# Mutating a minibinder against CheD

The target is the chemotaxis protein CheD from Rhodobacterales, possibly a single domain of it.

Target sequence: MSIKSVVQGEYSVSSLAEDQLTTVLGSCIAACIYDVKAEIGGMNHFLLPGGNGDSASNVKYGAFLMELLVNELLKAGASKKSMKARLYGGGKMNAALGDVGARNIAFAREYLGNESIPLEFEDVGGTLARRITMLPTIGKVDVRLIQSEAETVTEEITSHRKSPSEVMFF

Starting minibinder, 80 residues: DDDDDFDVDDLFKRAKKLYKKAKKFAKENPPGFSSDFQEEKFDLQLEFAKHYDQMTREERKKAYRLFRLIQEEFRKFQEQ

This is the structural model for those sequences.
């Protein structure tokens, strides 16, 4: 059994039944995309940069991260016609910063629609961070809500090997 | 002159340097390296994303492969 952490700006794809992909999500989004017929799946983890101004660049960054995941799935043997997706994250972690999570959710939904990848399920929004764990070969995703801000910081540091000063957005 | 702000060869040169840093990380593991590496990777991904529409199909394929290689090298250390 192999557990692989997917940190912000990363993606991972696996065709091994013993593999698990995991991440901790605050306002960031994770797309879990899988092809059950090919027994291949993957996960990314990203945040659209900056709320101030250049929304075109933000969309381009999100699209690039999604294409990294989709292209790796295709190279591993997945079929575009068989791919399905689940979305997680996009929480409102700080009311004073506005709803950064909602922007991430809206982008991901639009991308999947434009690419004709069916969105089978989503567990997004809210005010709590999430730990998710995916079994990529069957497209199963377990979600655990993280109940406190202190636990959220501990989970992010432990999961992503970050110092406390680096956990403002996850 | 229209290309002064965009140089695809420079972007790939920077990505290859980041790949070399990922390989060195596994051997030395200096304090703060993981944080600096992730920030540099994010900045570079953003620059590639900003100019993605200006890249040829072949350049886009090279970018996908290179970021995969960068990530795989970094993960070798984290999985030990």
């Amino acid at each position: 059994m192999s557990i692989k952490s997917v940190v912000q700006g990363e993606y991972s794809v696996s065709s091994l039944a013993e593999d698990q992909l995991t991440t901790v999500l605050g306002s960031c989004i994770a797309a879990c995309i899988y092809d059950v017929k090919a027994e291949i799946g993957g996960m990314n983890h990203f945040l659209l940069p900056g709320g101030n101004g250049d929304s075109a660049s933000n969309v381009k960054y999100g699209a690039f991260l999604m294409e990294l995941l989709v292209n790796e799935l295709l190279k591993a043997g997945a079929s575009k016609k068989s791919m399905k997706a689940r979305l997680y994250g996009g929480g409102k972690m700080n009311a004073a910063l506005g709803d950064v999570g909602a922007r991430n959710i809206a982008f991901a939904r639009e991308y999947l629609g434009n690419e004709s990848i069916p969105l089978e399920f989503e567990d997004v929004g809210g005010t709590l961070a999430r730990r998710i764990t995916m079994l990529p070969t069957i497209g199963k995703v377990d979600v655990r809500l993280i109940q406190s801000e202190a636990e959220t910081v501990t989970e992010e540091i432990t999961s992503h090997r970050k110092s406390p000063s680096e956990v403002m957005f996850f | 002159d229209d290309d002064d702000d965009f140089d695809v060869d420079d972007l790939f040169k920077r990505a290859k340097k980041l790949y070399k840093k990922a390989k060195k990380f596994a051997k030395e593991n200096p304090p703060g390296f993981s944080s600096d590496f992730q920030e540099e990777k994010f900045d570079l991904q953003l620059e590639f994303a900003k100019h993605y529409d200006q890249m040829t199909r072949e350049e886009r394929k090279k970018a996908y492969r290179l970021f995969r290689l960068i990530q795989e090298e970094f993960r070798k250390f984290q999985e030990q």

The site on CheD includes a helical face carrying Tyr61, Phe64, Leu68 and Glu72, strand residues such as Ser5, Glu10 and Tyr11, and loop residues including Gln8 and Pro49. The binder meets it with its second and third helices.

Every structure and outcome here reflects how a structure prediction model sees the interface, and none comes from an experiment. Each mutant is made from, and compared with, the best design so far, called the parent.

## Q71K

Gln71, in the binder's third helix, rests against the target's Glu10 and hydrogen-bonds to the backbone of Tyr11. The lysine mutant is far less likely to bind, by the model, and has no reliable docked position. A positive charge near Glu10 looks attractive, but the longer lysine may fit poorly where a neutral amide sat.

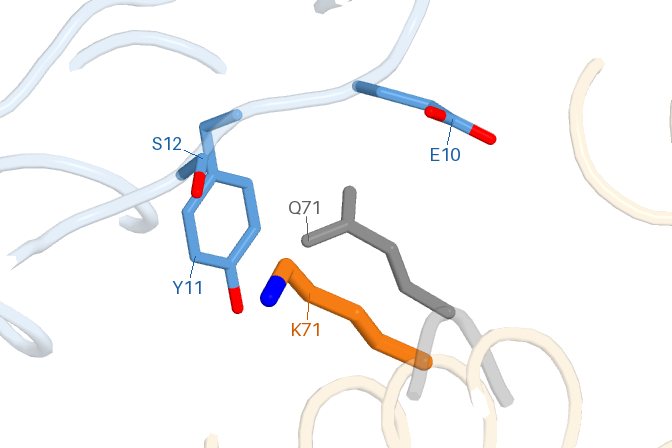
Q71K beside target Glu10, Tyr11 and Ser12, with the old side chain in gray, the new one in orange and target residues in blue. These views use one predicted model apiece and draw its polar contacts as dashes; the discussion ignores those that don't recur across predictions.

## R75E

One turn along, the binder's Arg75 forms a salt bridge with the target's Glu10 and a hydrogen bond to the Ser5 backbone. Glutamate here is predicted to be very harmful, and the model cannot place the binder with confidence. Reversing the charge probably replaces attraction to Glu10 with repulsion.

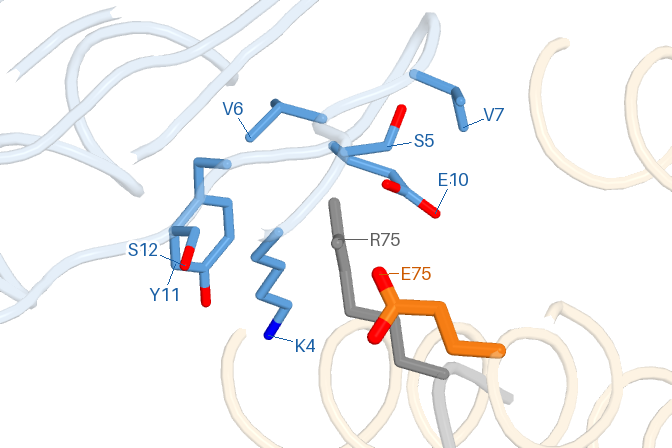
R75E near target Ser5, Glu10 and Tyr11.

## F48W

Phe48, in the binder's second helix, lies against the target's Phe64. By the model, tryptophan makes binding much less likely. No dependable complex emerges, so the cause is uncertain, though the larger double ring may crowd a space that suits phenylalanine.

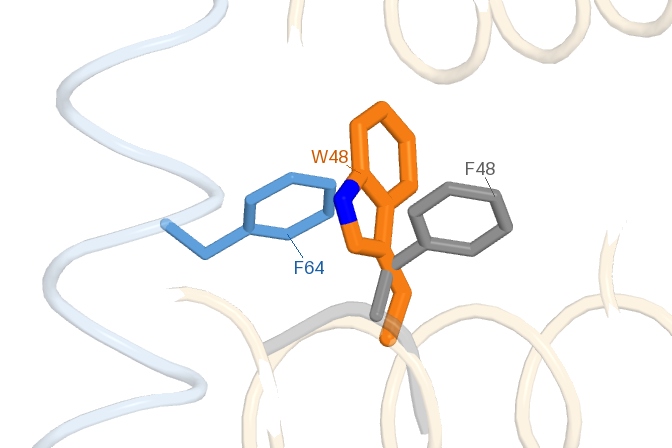
F48W next to target Phe64.

## L46P

The binder's Leu46 makes a hydrophobic contact with the target's Tyr61. Proline is predicted to do severe harm, leaving the docking uncertain. It lacks the backbone NH that a helix needs for hydrogen bonding, so it may distort the second helix as well as remove the leucine contact.

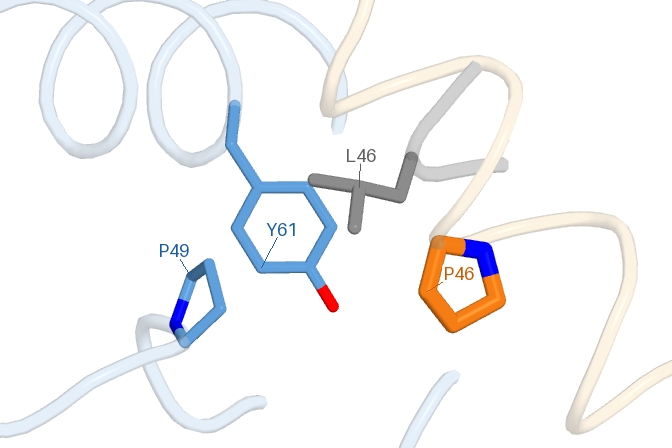
L46P near target Pro49 and Tyr61.

## R68L+Q78M

The binder's Arg68 forms a salt bridge with the target's Glu72, although it also sits near the like-charged Lys75. Binder Gln78 touches target Arg161. This double mutant is less likely to bind, by the model, and cannot be positioned reliably. Losing the salt bridge is a plausible cause, but the effects of the two mutations cannot be separated.

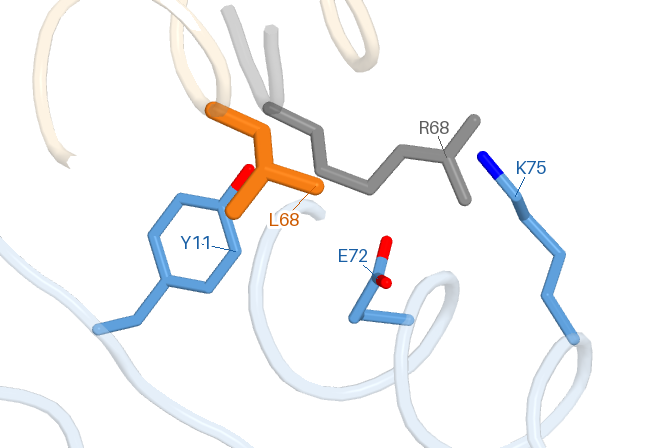
R68L among target Tyr11, Glu72 and Lys75.

## R75P

The binder's Arg75, with its links to target Glu10 and Ser5, now becomes proline. The mutation is predicted to be harmful, and the model settles on no convincing arrangement. Proline may strain the helix and, like glutamate, it cannot supply the positive charge that Glu10 appears to favor.

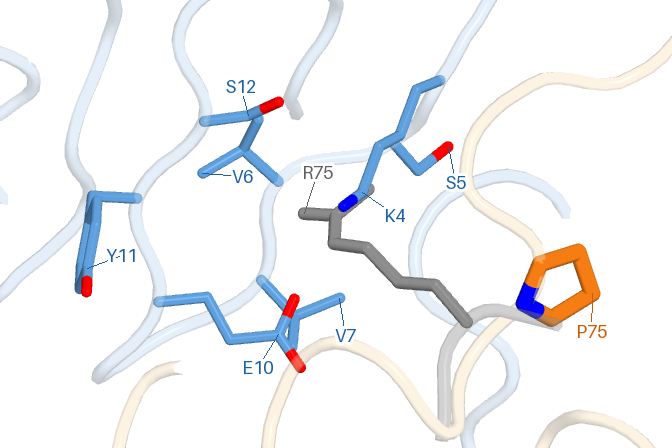
R75P near target Ser5, Glu10 and Tyr11.

## Q45N

Gln45 of the binder hydrogen-bonds to the backbone of the target's Gly9 and leans on its Phe64. With asparagine, the modelled chance of binding falls sharply and the complex is poorly defined. The amide survives, but on a side chain one carbon shorter, which may no longer reach Gly9.

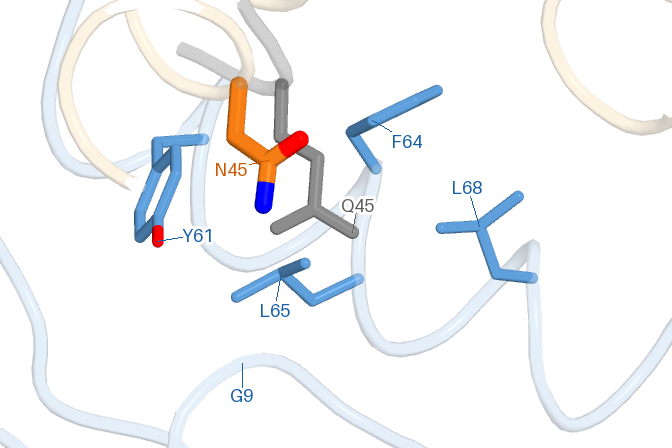
Q45N with target Gly9, Tyr61, Phe64 and Leu65.

## L46A+F74Y

Binder Leu46 sits against the target's Tyr61, while binder Phe74 only grazes Glu10. Together the mutations are predicted to be very harmful, with no trustworthy docking. Alanine would give up much of leucine's hydrophobic surface, but the hydroxyl added at position 74 could also contribute.

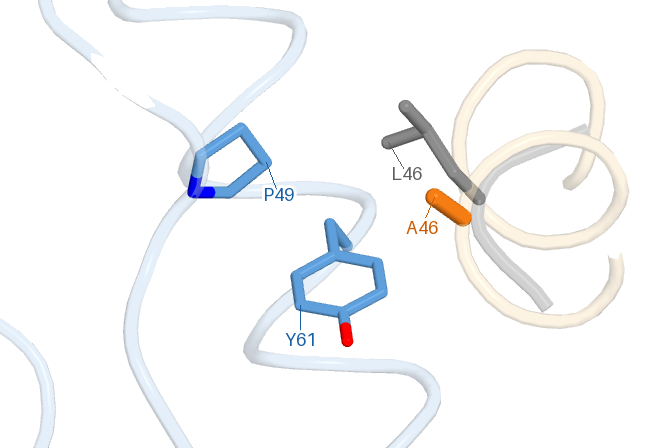
L46A near target Pro49 and Tyr61.

## N29E

Asn29 lies in a binder loop and just brushes the target's Arg161. Glutamate is predicted to be harmless but brings no clear gain, so the parent stays. Glu29 makes no consistent contact with the target, suggesting that this position is too peripheral to hold a salt bridge to Arg161.

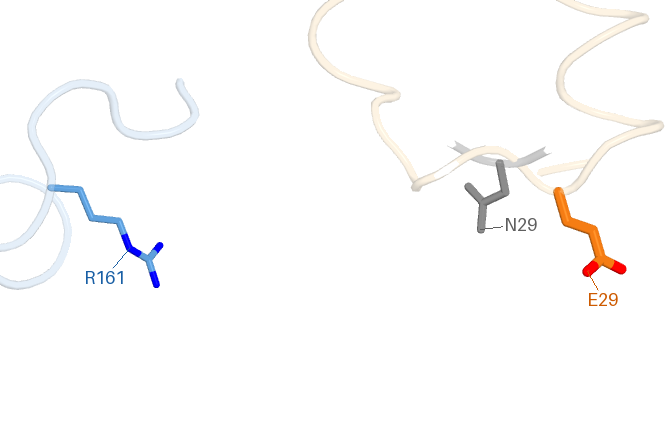
N29E and target Arg161.

## Y64F

The binder's Tyr64 packs against the target's Glu67, Leu68 and Asn71, and hydrogen-bonds to that asparagine. The phenylalanine mutant is more likely to bind, by the model, and becomes the parent.

The ring keeps the same neighbors without the hydrogen bond, so hydrophobic packing seems to matter more than the hydroxyl. Elsewhere, binder Gln71 now packs against target Tyr11, and binder Arg75 moves its backbone hydrogen bond from Ser5 to Tyr11. This adjustment may share in the gain.

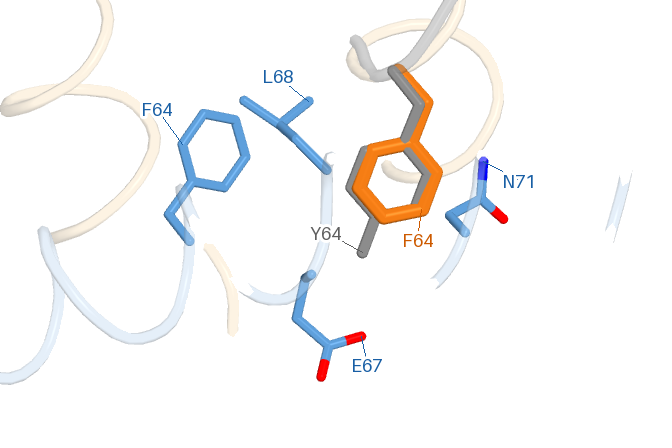
Y64F against target Phe64, Glu67, Leu68 and Asn71.

## Q45Y

In the new parent, binder Gln45 still hydrogen-bonds to the target's Gly9 backbone and contacts its Tyr61 and Phe64. The model rates tyrosine as very harmful and finds no secure placement for the binder. Since a shorter amide and a bulky ring both fare badly, this spot probably needs glutamine's particular reach and slim shape.

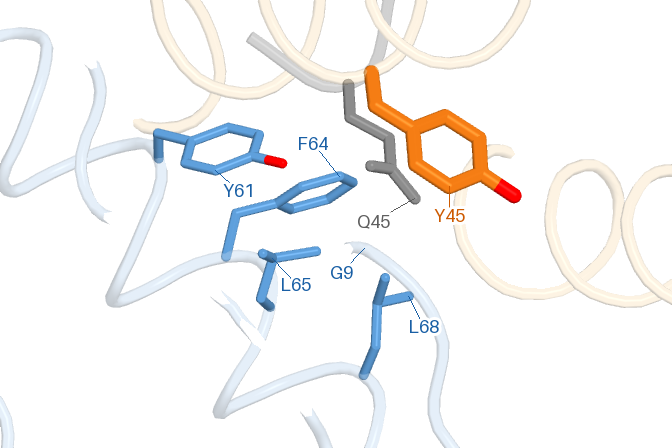
Q45Y with target Gly9, Tyr61, Phe64 and Leu65.

## K41R

The binder's Lys41 forms a salt bridge with the target's Glu10 in the starting design, but in the current parent it only skims Gly9 and Glu10. Arginine is predicted to be helpful, and joins Y64F in the parent.

Arg41 restores the salt bridge and hydrogen-bonds to the target's Gln8 backbone, while binder Gln45 gains contact with target Leu65. The charge is unchanged, so the likely advantage is the broad guanidinium group, which can donate hydrogen bonds in several directions.

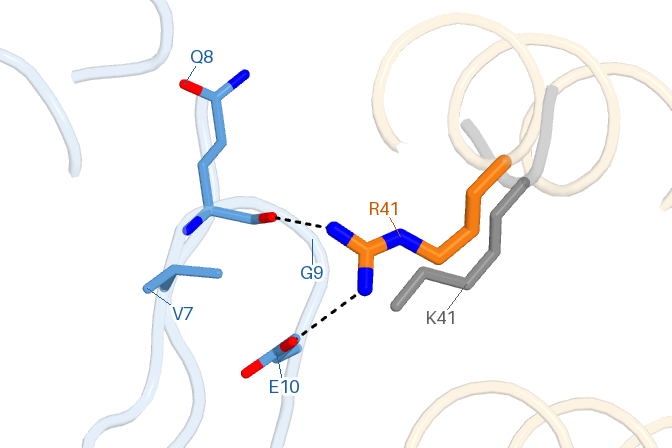
K41R beside target Gln8, Gly9 and Glu10.

## Q71N+Q78R

Binder Gln71 packs against the target's Tyr11 and hydrogen-bonds to its backbone, whereas binder Gln78 makes only glancing contact with Glu10 and His160. By the model, the double mutant is more likely to bind, and both mutations are carried forward.

The binder's new Asn71 leaves Tyr11 and rests on Glu10. Arg78 forms a salt bridge with Glu10, lies against Val7, and hydrogen-bonds to both the backbone and side chain of Ser5. Binder Glu79 also picks up hydrogen bonds to Ser5, and Arg41 now packs against Glu10. This polar network could explain the gain, though neither mutation is tested alone.

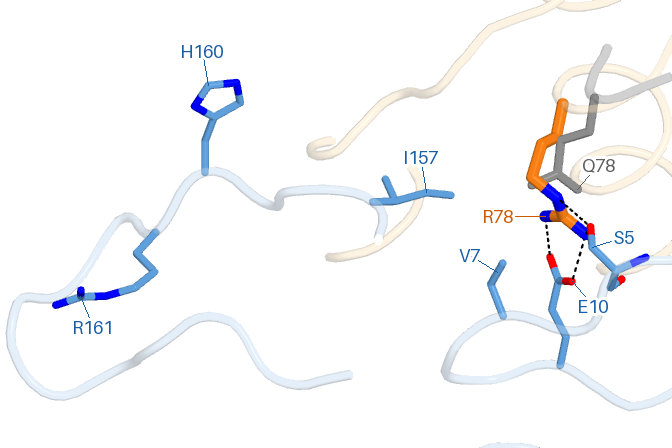
Q78R with target Ser5, Val7, Glu10, His160 and Arg161.

## F42I

Phe42 of the binder lies against the target's Pro49 and Tyr61. Isoleucine is predicted to be harmful, so the parent keeps phenylalanine.

Ile42 touches target Gln8 instead. Other contacts shift too: binder Gln38 gains a hydrogen bond to the Gln8 backbone, binder Asn71 moves from Glu10 to Tyr11, Arg75 loses its bond to Tyr11, and Ala49 leaves target Lys60. A flat aromatic ring probably spans Pro49 and Tyr61 better than a short, branched side chain does.

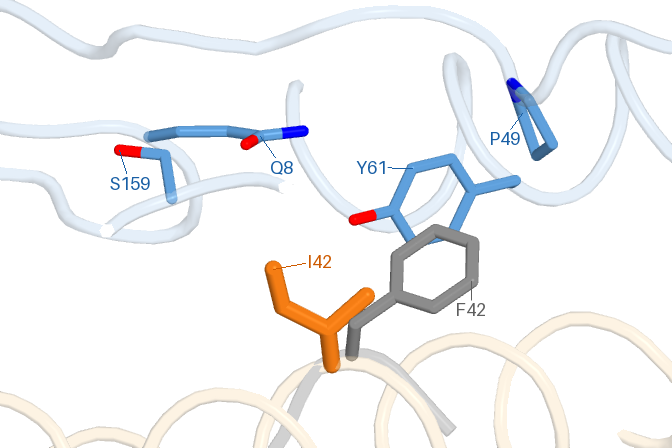
F42I among target Gln8, Pro49 and Tyr61.

## L46M+A49G

Binder Leu46 contacts the target's Tyr61, and binder Ala49 nestles against the target's Lys60, Tyr61 and Phe64. This mutant is far less likely to bind, by the model, and is set aside.

Met46 keeps Tyr61 and adds Pro49, but Gly49 hardly reaches the residues that alanine touched. Despite some new contacts from the third helix, binder Gln45 loses its hold on Tyr61, and Arg41 no longer packs against Glu10. Glycine removes a methyl group and tends to loosen helices, making it a reasonable suspect, but methionine's share is unknown.

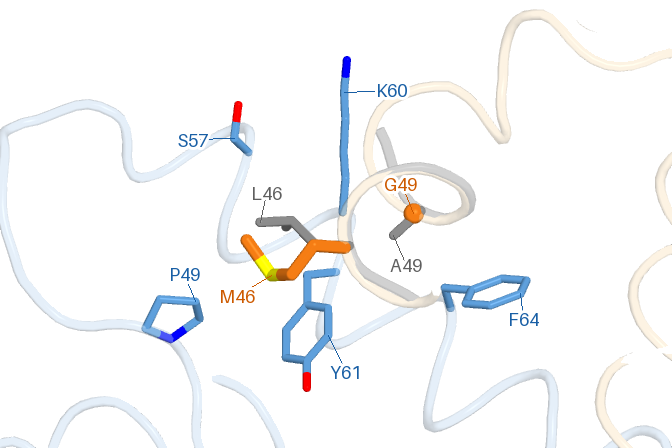
L46M+A49G facing target Pro49, Lys60, Tyr61 and Phe64.

## The final design

The best design is K41R+Y64F+Q71N+Q78R. By the model, it is far more likely to bind than the starting design, and its interface is predicted with confidence.

Final sequence: DDDDDFDVDDLFKRAKKLYKKAKKFAKENPPGFSSDFQEERFDLQLEFAKHYDQMTREERKKAFRLFRLINEEFRKFREQ

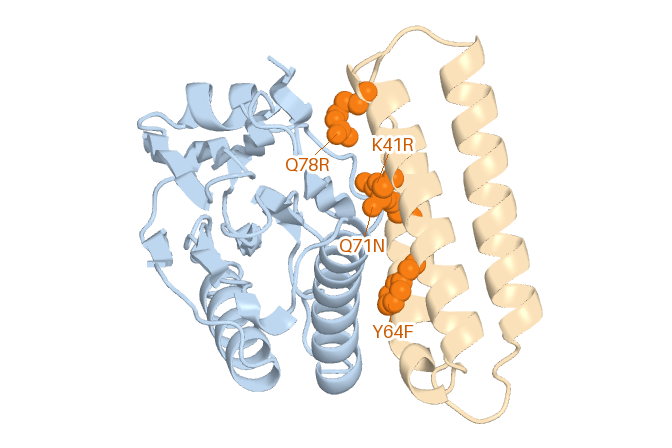
The final complex, with the target in pale blue, the binder in pale orange and side chains that differ from the start as orange spheres.

## What CheD wants from a binder

On the target's helical face, the predictions favor closely fitted hydrophobic side chains. Binder Phe42, Leu46 and Ala49 gather around target Tyr61, while Phe48, Tyr52 and Phe67 meet target Phe64. At binder position 64, phenylalanine is preferred to tyrosine against target Leu68 and its neighbors. Glutamine suits position 45, where it links the target's Gly9 backbone to Tyr61.

Around the target's Glu10, the predictions favor positive charge that can also hydrogen-bond to the nearby backbone, supplied by binder Arg41, Arg75 and Arg78. A neutral amide suits binder position 71, although Asn71 and Arg78 are supported only as a pair. At the edges, binder Glu79 holds target Ser5 and binder Arg68 pairs with target Glu72.

The predictions argue against proline at binder positions 46 and 75, glutamate at 75, lysine at 71, tryptophan at 48, isoleucine at 42, and asparagine or tyrosine at 45. Replacing Leu46 with alanine or methionine, Ala49 with glycine, or Arg68 with leucine also looks risky, though that evidence comes only from double mutants.